# Fitting a minibinder to an acyl carrier protein

The starting design is an 82-residue minibinder that lays its second and third helices against the target, an acyl carrier protein from Alphaproteobacteria.

Target sequence: MAIWDQLTAVLRTQFKDGALPVTVETTASDVPGWDSLAHIRFILAVEKGFGIKFRTAEISSFDNLGDLAAMIAQKLQ

Starting design: SSELRRAIREAQLKVKKRLREIAERGESADAFDELIEQFLDFFEARARRYPGDEEMQRIVLSGFESFAELLLAVREKIEERQ

Folding the sequences together gives this model.
Amino acid sequence: MAIWDQLTAVLRTQFKDGALPVTVETTASDVPGWDSLAHIRFILAVEKGFGIKFRTAEISSFDNLGDLAAMIAQKLQ
Amino acid sequence: SSELRRAIREAQLKVKKRLREIAERGESADAFDELIEQFLDFFEARARRYPGDEEMQRIVLSGFESFAELLLAVREKIEERQ
């Protein structure tokens, strides 16, 4: 499964919205309920889904889903 | 809201005690992962208890944020040992 498809599946599961419209430009403010608590839960779910671990600075560093997808790709190398 | 703040404080103290035990006993990274999950579960449950109450939601979120940095810092140190 491509990184984007898996990432968006994780997002939609965590925010309980199977039809959530998302693009590489989607930010946390675009997603209802994406507060700091949800952010950490989502990041942990991404880590589990891809078998990767983010450093603390990385958890707060991305601006949108495109940035996050790029970070995931980097860690999978 | 004083009851909620007290519950949050007690949860934070329990987490600190458990972190100390994990370190002192040399418990695995799995024990730490379980603790993070319990911490998240506590705050999620509290946020869910007060739907539509922005003041109570803010109290829950602030309590989470004030302690989350400590937990992430500890997690990073554990990761560095592996």
């Amino acid at each position: 499964m491509a990184i984007w498809d898996q990432l968006t599946a994780v997002l939609r599961t965590q925010f309980k919205d199977g039809a959530l419209p998302v693009t590489v430009e989607t930010t946390a403010s675009d997603v209802p309920g994406w507060d700091s608590l949800a952010h950490i839960r989502f990041i942990l779910a991404v880590e589990k889904g891809f078998g990767i671990k983010f450093r603390t600075a990385e958890i707060s560093s991305f601006d949108n889903l495109g940035d996050l997808a790029a970070m995931i790709a980097q860690k999978l190398q | 809201s004083s009851e909620l703040r007290r519950a949050i404080r007690e949860a934070q103290l329990k987490v600190k005690k458990r972190l100390r035990e994990i370190a002192e006993r040399g418990e695995s990274a799995d024990a730490f992962d379980e603790l993070i999950e319990q911490f998240l579960d506590f705050f999620e449950a509290r946020a869910r208890r007060y739907p539509g109450d922005e003041e109570m939601q803010r109290i829950v979120l602030s309590g989470f944020e004030s302690f989350a940095e400590l937990l992430l810092a500890v997690r990073e140190k554990i990761e560095e040992r592996q």

All structures and binding effects here are inferred by computation, not observed. Target residues are marked as such; all others are the binder's.

Leu40, Phe43 and Phe64 cover target Leu37 and Ile40, while Asp41 and Glu44 pair with target Arg41. Helix 3 runs from target Asp35 and Ser36, past target Thr56 and Ile59, to a basic loop carrying target Lys53 and Arg55. The start is the first running best, and only edits that improve on the running best carry forward.

## Across both helices

Q: Is the Ile36Gln, Glu37Trp, Ala73Asp mutant expected to keep, gain or lose binding?

A: It likely loses binding. Gln36 and Trp37 settle against target Leu44, and Trp37 also meets target Arg41. Asp73 only grazes target Thr56, whose backbone loses its hydrogen bond with Glu76. The added packing apparently does not cover the cost.

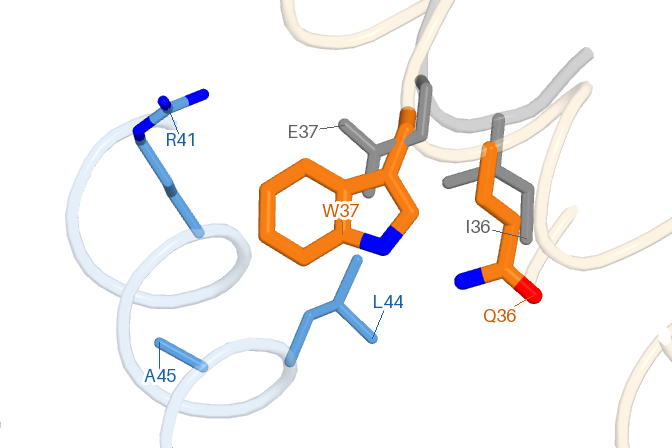
Glu37Trp and Ile36Gln near target Arg41, Leu44 and Ala45, with old side chains gray, new ones orange and target residues blue. Dashes in these pictures mark polar contacts in a single prediction; the text goes by what most predictions agree on, which may be fewer bonds.

Q: True or false: Glu37Asp, Leu40Lys and Glu79Gln make a weaker binder.

A: True, it is predicted to be far weaker. No reliable pose emerges. Plausibly, Lys40 puts a charge against hydrophobic target Ile40 and beside positive target Arg41, while neutral Gln79 cannot keep the salt bridge to target Lys53.

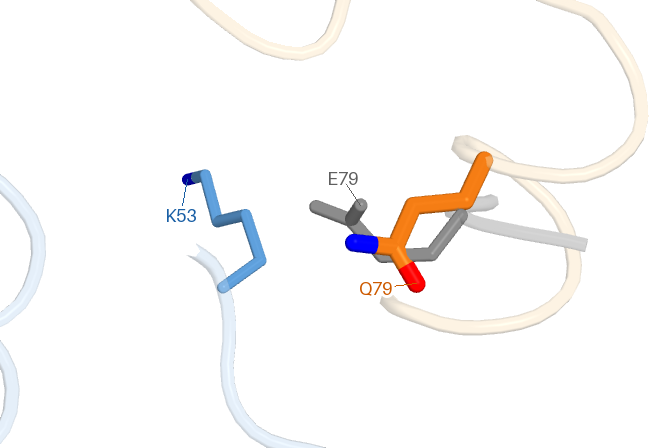
Glu79Gln near target Lys53, with the mutant laid onto the earlier pose.

Q: Would you expect Leu61His and Ala73Asn to destabilise the complex?

A: No, it is likely stabilised, and both edits carry forward. His61 still rests on target Asp35 but adds a hydrogen bond, and Asn73 forms one with target Thr56. Each gives a polar residue a polar partner, so either could explain the gain.

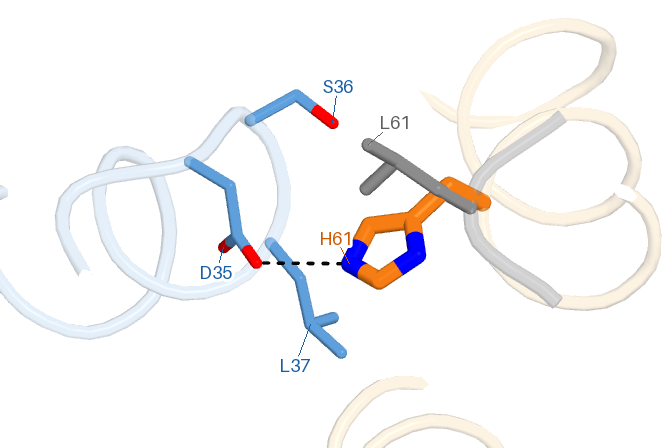
Leu61His beside target Asp35, Ser36 and Leu37.

## The hydrophobic patch and the basic loop

Q: Is Leu40Phe with Phe43Tyr predicted to improve on the running best?

A: No, it is a step backward. Phe40 keeps target Ile40 and Leu44 but loses target Arg41, and Tyr43 only brushes target Leu37. The larger side chains may fit this patch less well.

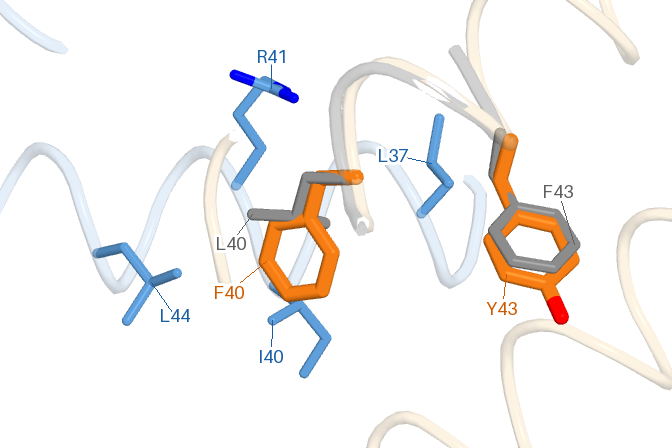
Leu40Phe and Phe43Tyr with target Leu37, Ile40, Arg41 and Leu44.

Q: Should Glu79Arg with Glu80Asp keep, gain or lose binding?

A: It likely keeps it, so the running best stands. Arg79 still lies against target Lys53, though like charges replace their salt bridge, and Asp80 preserves the pairing with target Arg55. The bridge from position 79 seems to matter little.

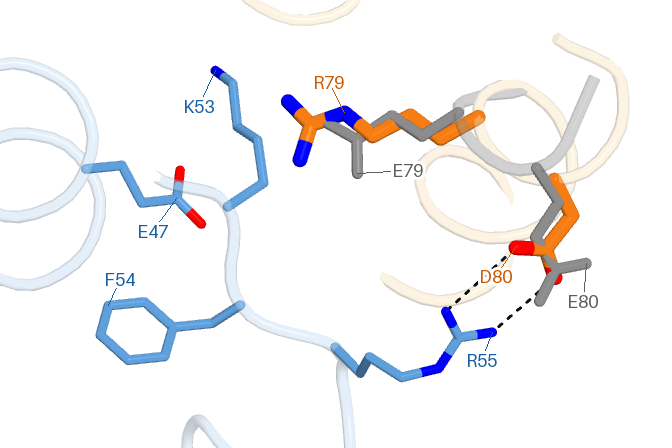
Glu79Arg and Glu80Asp near target Lys53 and Arg55.

Q: True or false: Leu40Gly with Phe43Tyr weakens binding.

A: True, predicted binding is far weaker. Gly40 makes a backbone hydrogen bond to target Arg41 but has no side chain to cover target Ile40 and Leu44. The pose shifts, and Leu72 and Asn73 lose hydrogen bonds to target Thr56. Tyr43 still sits on target Leu37, so suspicion falls on the glycine, which also tends to loosen helices.

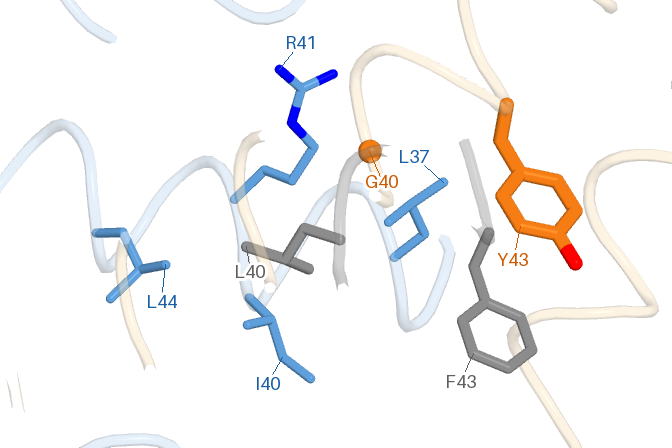
Leu40Gly and Phe43Tyr with target Leu37, Ile40, Arg41 and Leu44.

Q: Would you expect Glu76Trp and Glu80Thr to destabilise the complex?

A: Yes, it is likely much less stable. Trp76 leans on target Lys53 and Arg55 but gives up the hydrogen bonds to target Thr56. Thr80 makes no lasting contact, and neither position now offsets the charge of target Arg55.

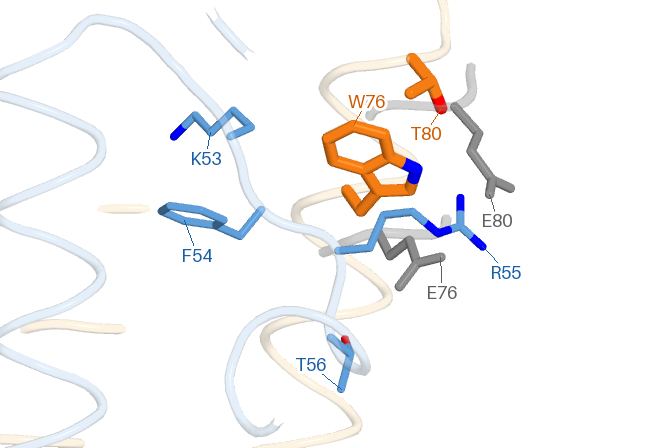
Glu76Trp and Glu80Thr beside target Lys53, Arg55 and Thr56.

## The rim of the interface

Q: Is Asp33Gln with Glu37Tyr predicted to improve on the running best?

A: Yes, and both edits are kept. The old acids lose their salt bridges to target Lys53 and Arg41, but Tyr37 now lies on target Leu44, which Gln33 skims, and Glu44 nestles against target Arg41. Shedding the acids or covering the leucine could each contribute.

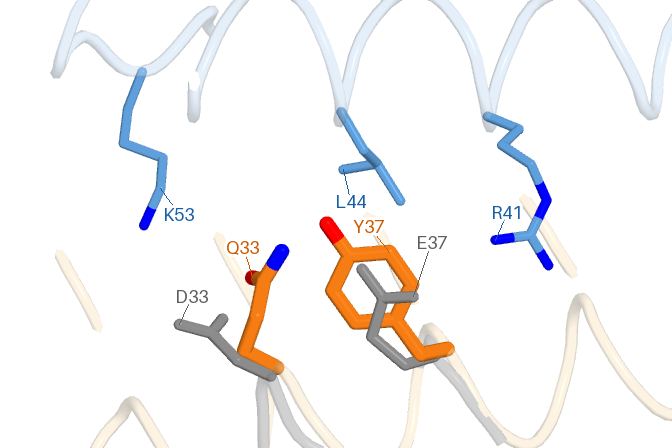
Glu37Tyr and Asp33Gln near target Arg41, Leu44 and Lys53.

Q: Is the Glu79Met, Glu80Asp mutant expected to keep, gain or lose binding?

A: It likely keeps it, and is set aside. Met79 touches target Lys53 without a salt bridge, while Asp80 still pairs with target Arg55. Asn73 loses its hydrogen bond to target Thr56 at no evident net cost.

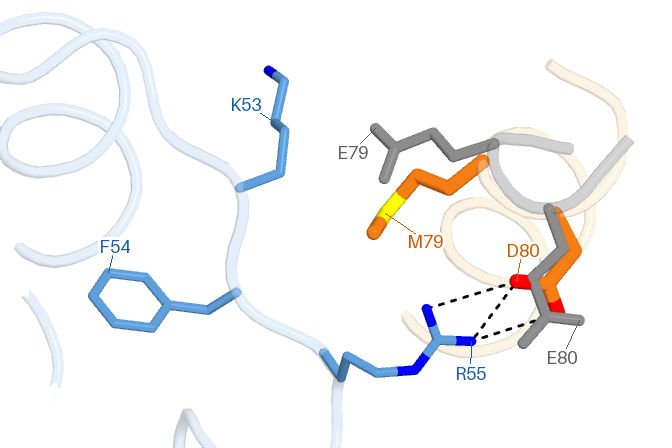
Glu79Met and Glu80Asp with target Lys53, Phe54 and Arg55.

Q: True or false: Gln33Thr, Glu79Met and Glu80Asp make a weaker binder.

A: False; predicted binding barely shifts, and the running best stays. Met79 and Asp80 behave as before, and Thr33 makes only glancing contact. Ala29 and Asp30 now reach target Lys53, but extra contacts at this edge appear to buy little.

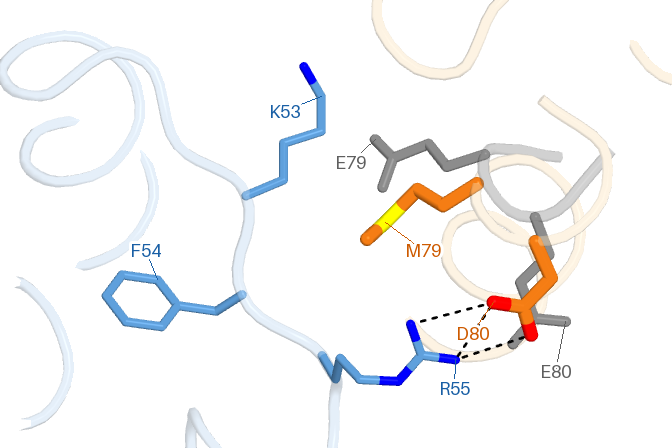
Glu79Met and Glu80Asp beside target Lys53, Phe54 and Arg55.

## Around target Arg55 and Thr56

Q: Would you expect Asp41Ala and Glu76Thr to destabilise the complex?

A: Yes, it is likely destabilised. Ala41 cannot form the salt bridge to target Arg41, Thr76 hardly reaches target Arg55 and Thr56, and Leu40 slides from target Ile40 to target Leu37. Both helices lose polar contacts, so neither edit can be blamed alone.

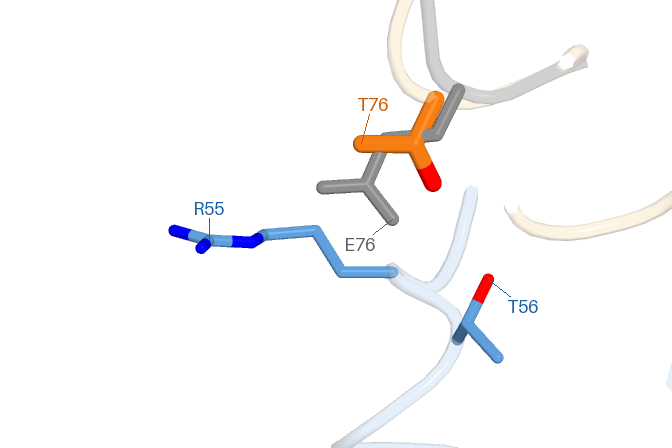
Glu76Thr with target Arg55 and Thr56.

Q: Is Ile36Asp with Glu76Arg predicted to improve on the running best?

A: No, it is a large step backward. Asp36 presses a charge against target Leu44. Arg76 brings a like charge toward target Arg55 and holds only a backbone hydrogen bond to target Thr56. The pose shifts, breaking the bonds from Asp41 to target Arg41 and from Glu65 to target Ser36.

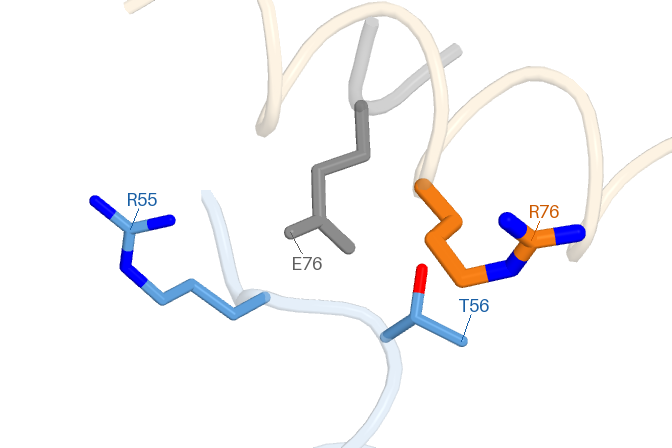
Glu76Arg with target Arg55 and Thr56.

Q: Should the Glu65Lys, Arg75Glu, Glu76Gln mutant keep, gain or lose binding?

A: It likely loses a great deal. With no trustworthy pose, only the old contacts offer clues. Glu75 would face target Glu47, formerly its position's salt-bridge partner; Gln76 lacks the charge to pair with target Arg55; and Lys65 may disturb the hydrogen bond to target Ser36.

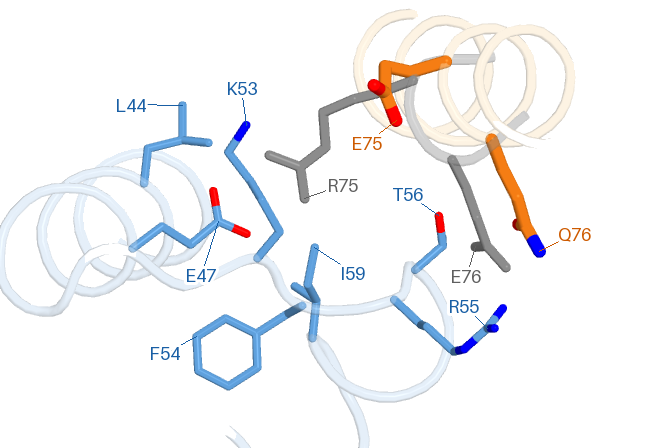
Arg75Glu and Glu76Gln laid onto the earlier pose, near target Glu47, Phe54, Arg55 and Thr56.

Q: True or false: Phe32Val, Arg49Lys and Glu76Thr weaken binding.

A: False, predicted binding is stronger, and this mutant becomes the running best. Thr76 forgoes the salt bridge but this time stays against target Arg55 and hydrogen-bonds to the backbone and side chain of target Thr56. Asn73 adds a backbone hydrogen bond there. Unlike the earlier Thr76 mutant, this one retains Asp41, which may matter. Val32 and Lys49 make no lasting target contact, so contacts cannot explain any part they play.

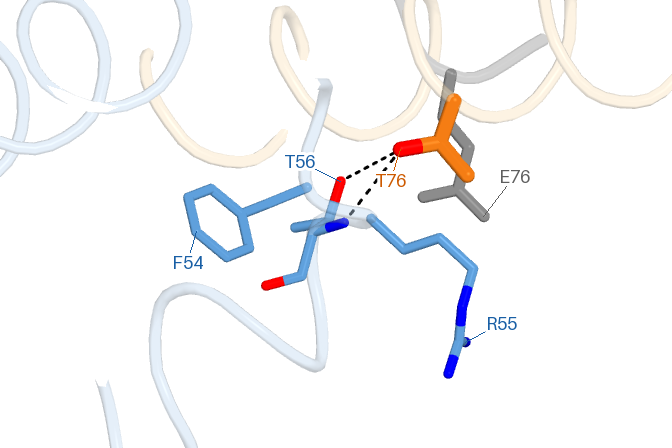
Glu76Thr beside target Phe54, Arg55 and Thr56.

## From target Ile59 to Leu44

Q: Would you expect Leu72Phe and Glu80Asp to destabilise the complex?

A: No, it is likely stabilised, and both edits carry forward. Phe72 keeps leucine's contacts with target Thr56 and Ile59 and extends to target Ile40 and Leu44. Asp80 restores a lapsed salt bridge to target Arg55, while Glu79 loses its own with target Lys53. The ring's reach is a plausible cause, though no mutant isolates it.

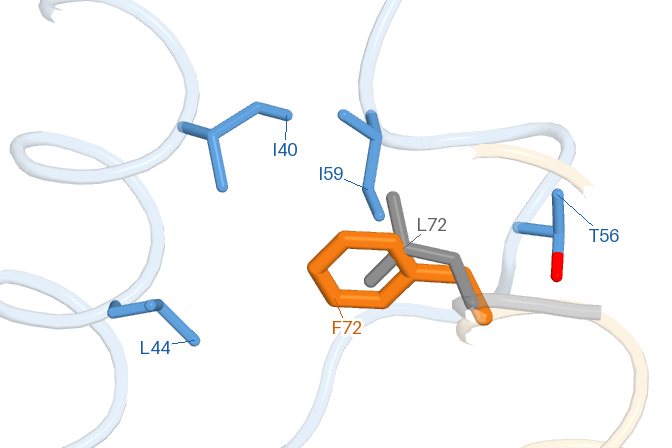
Leu72Phe among target Ile40, Leu44, Thr56 and Ile59.

Q: Is Glu69Lys with Phe72Ala predicted to improve on the running best?

A: No, it falls far behind. Ala72 reaches only target Thr56, abandoning target Ile40, Leu44 and Ile59, and Phe43 comes off target Leu37. Glu69 had only a faint contact to lose, so the missing ring is the likelier cause.

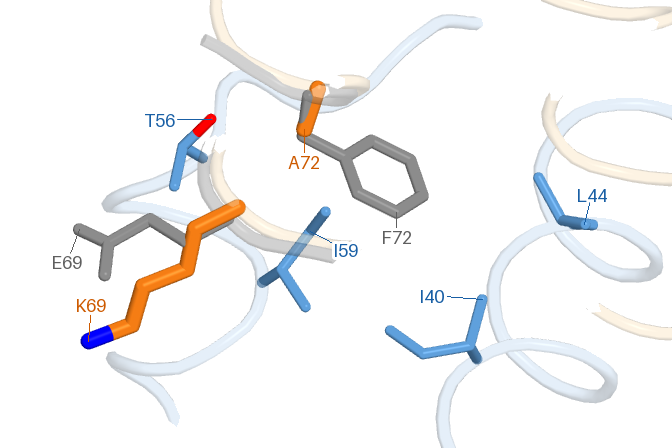
Phe72Ala and Glu69Lys with target Ile40, Leu44, Thr56 and Ile59.

Q: Is the Tyr37Ala, Leu70Arg, Glu79Met mutant expected to keep, gain or lose binding?

A: It likely keeps it, leaving the running best unchanged. Ala37 and Phe72 provide less cover for target Leu44, and Arg70 stays clear of the target. Met79, Ala29 and Asp30 engage target Lys53, which may compensate, or the tyrosine may simply be dispensable.

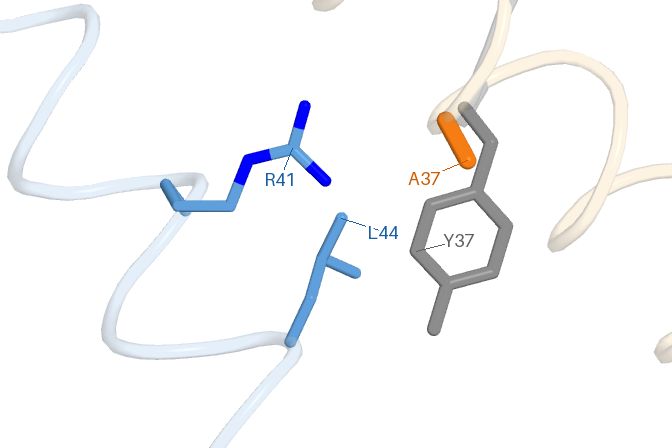
Tyr37Ala near target Arg41 and Leu44.

## The whole interface

The overall best, predicted to bind far better than the start, carries Phe32Val, Asp33Gln, Glu37Tyr, Arg49Lys, Leu61His, Leu72Phe, Ala73Asn, Glu76Thr and Glu80Asp.

Final design: SSELRRAIREAQLKVKKRLREIAERGESADAVQELIYQFLDFFEARARKYPGDEEMQRIVHSGFESFAELLFNVRTKIEDRQ

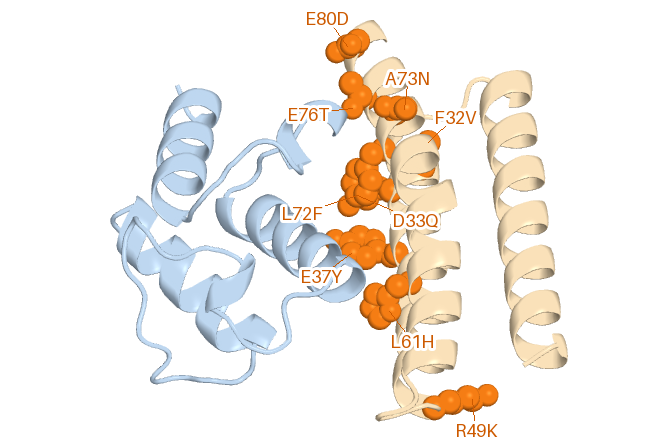
The final complex, with the target pale blue, the binder pale orange and side chains that differ from the start as orange spheres.

The predictions favor a hydrophobic centre: Leu40, Phe43 and the unedited Phe64 over target Leu37 and Ile40, with an aromatic ring at 72 spanning target Ile40, Leu44 and Ile59. Around it they favor hydrogen-bonding partners, namely His61 for target Asp35, Glu65 for target Ser36, and Asn73 plus threonine or glutamate at 76 for target Thr56. The preferred charges are acids at 41 and 44 for target Arg41, Arg75 for target Glu47, and an acid at 80 for target Arg55.

Binder positions 33, 37 and 79 appear tolerant. Although edits always come in groups here, the predictions argue against charge, glycine or extra bulk at 40, a small residue at 72, an acid at 75, and tryptophan or arginine at 76.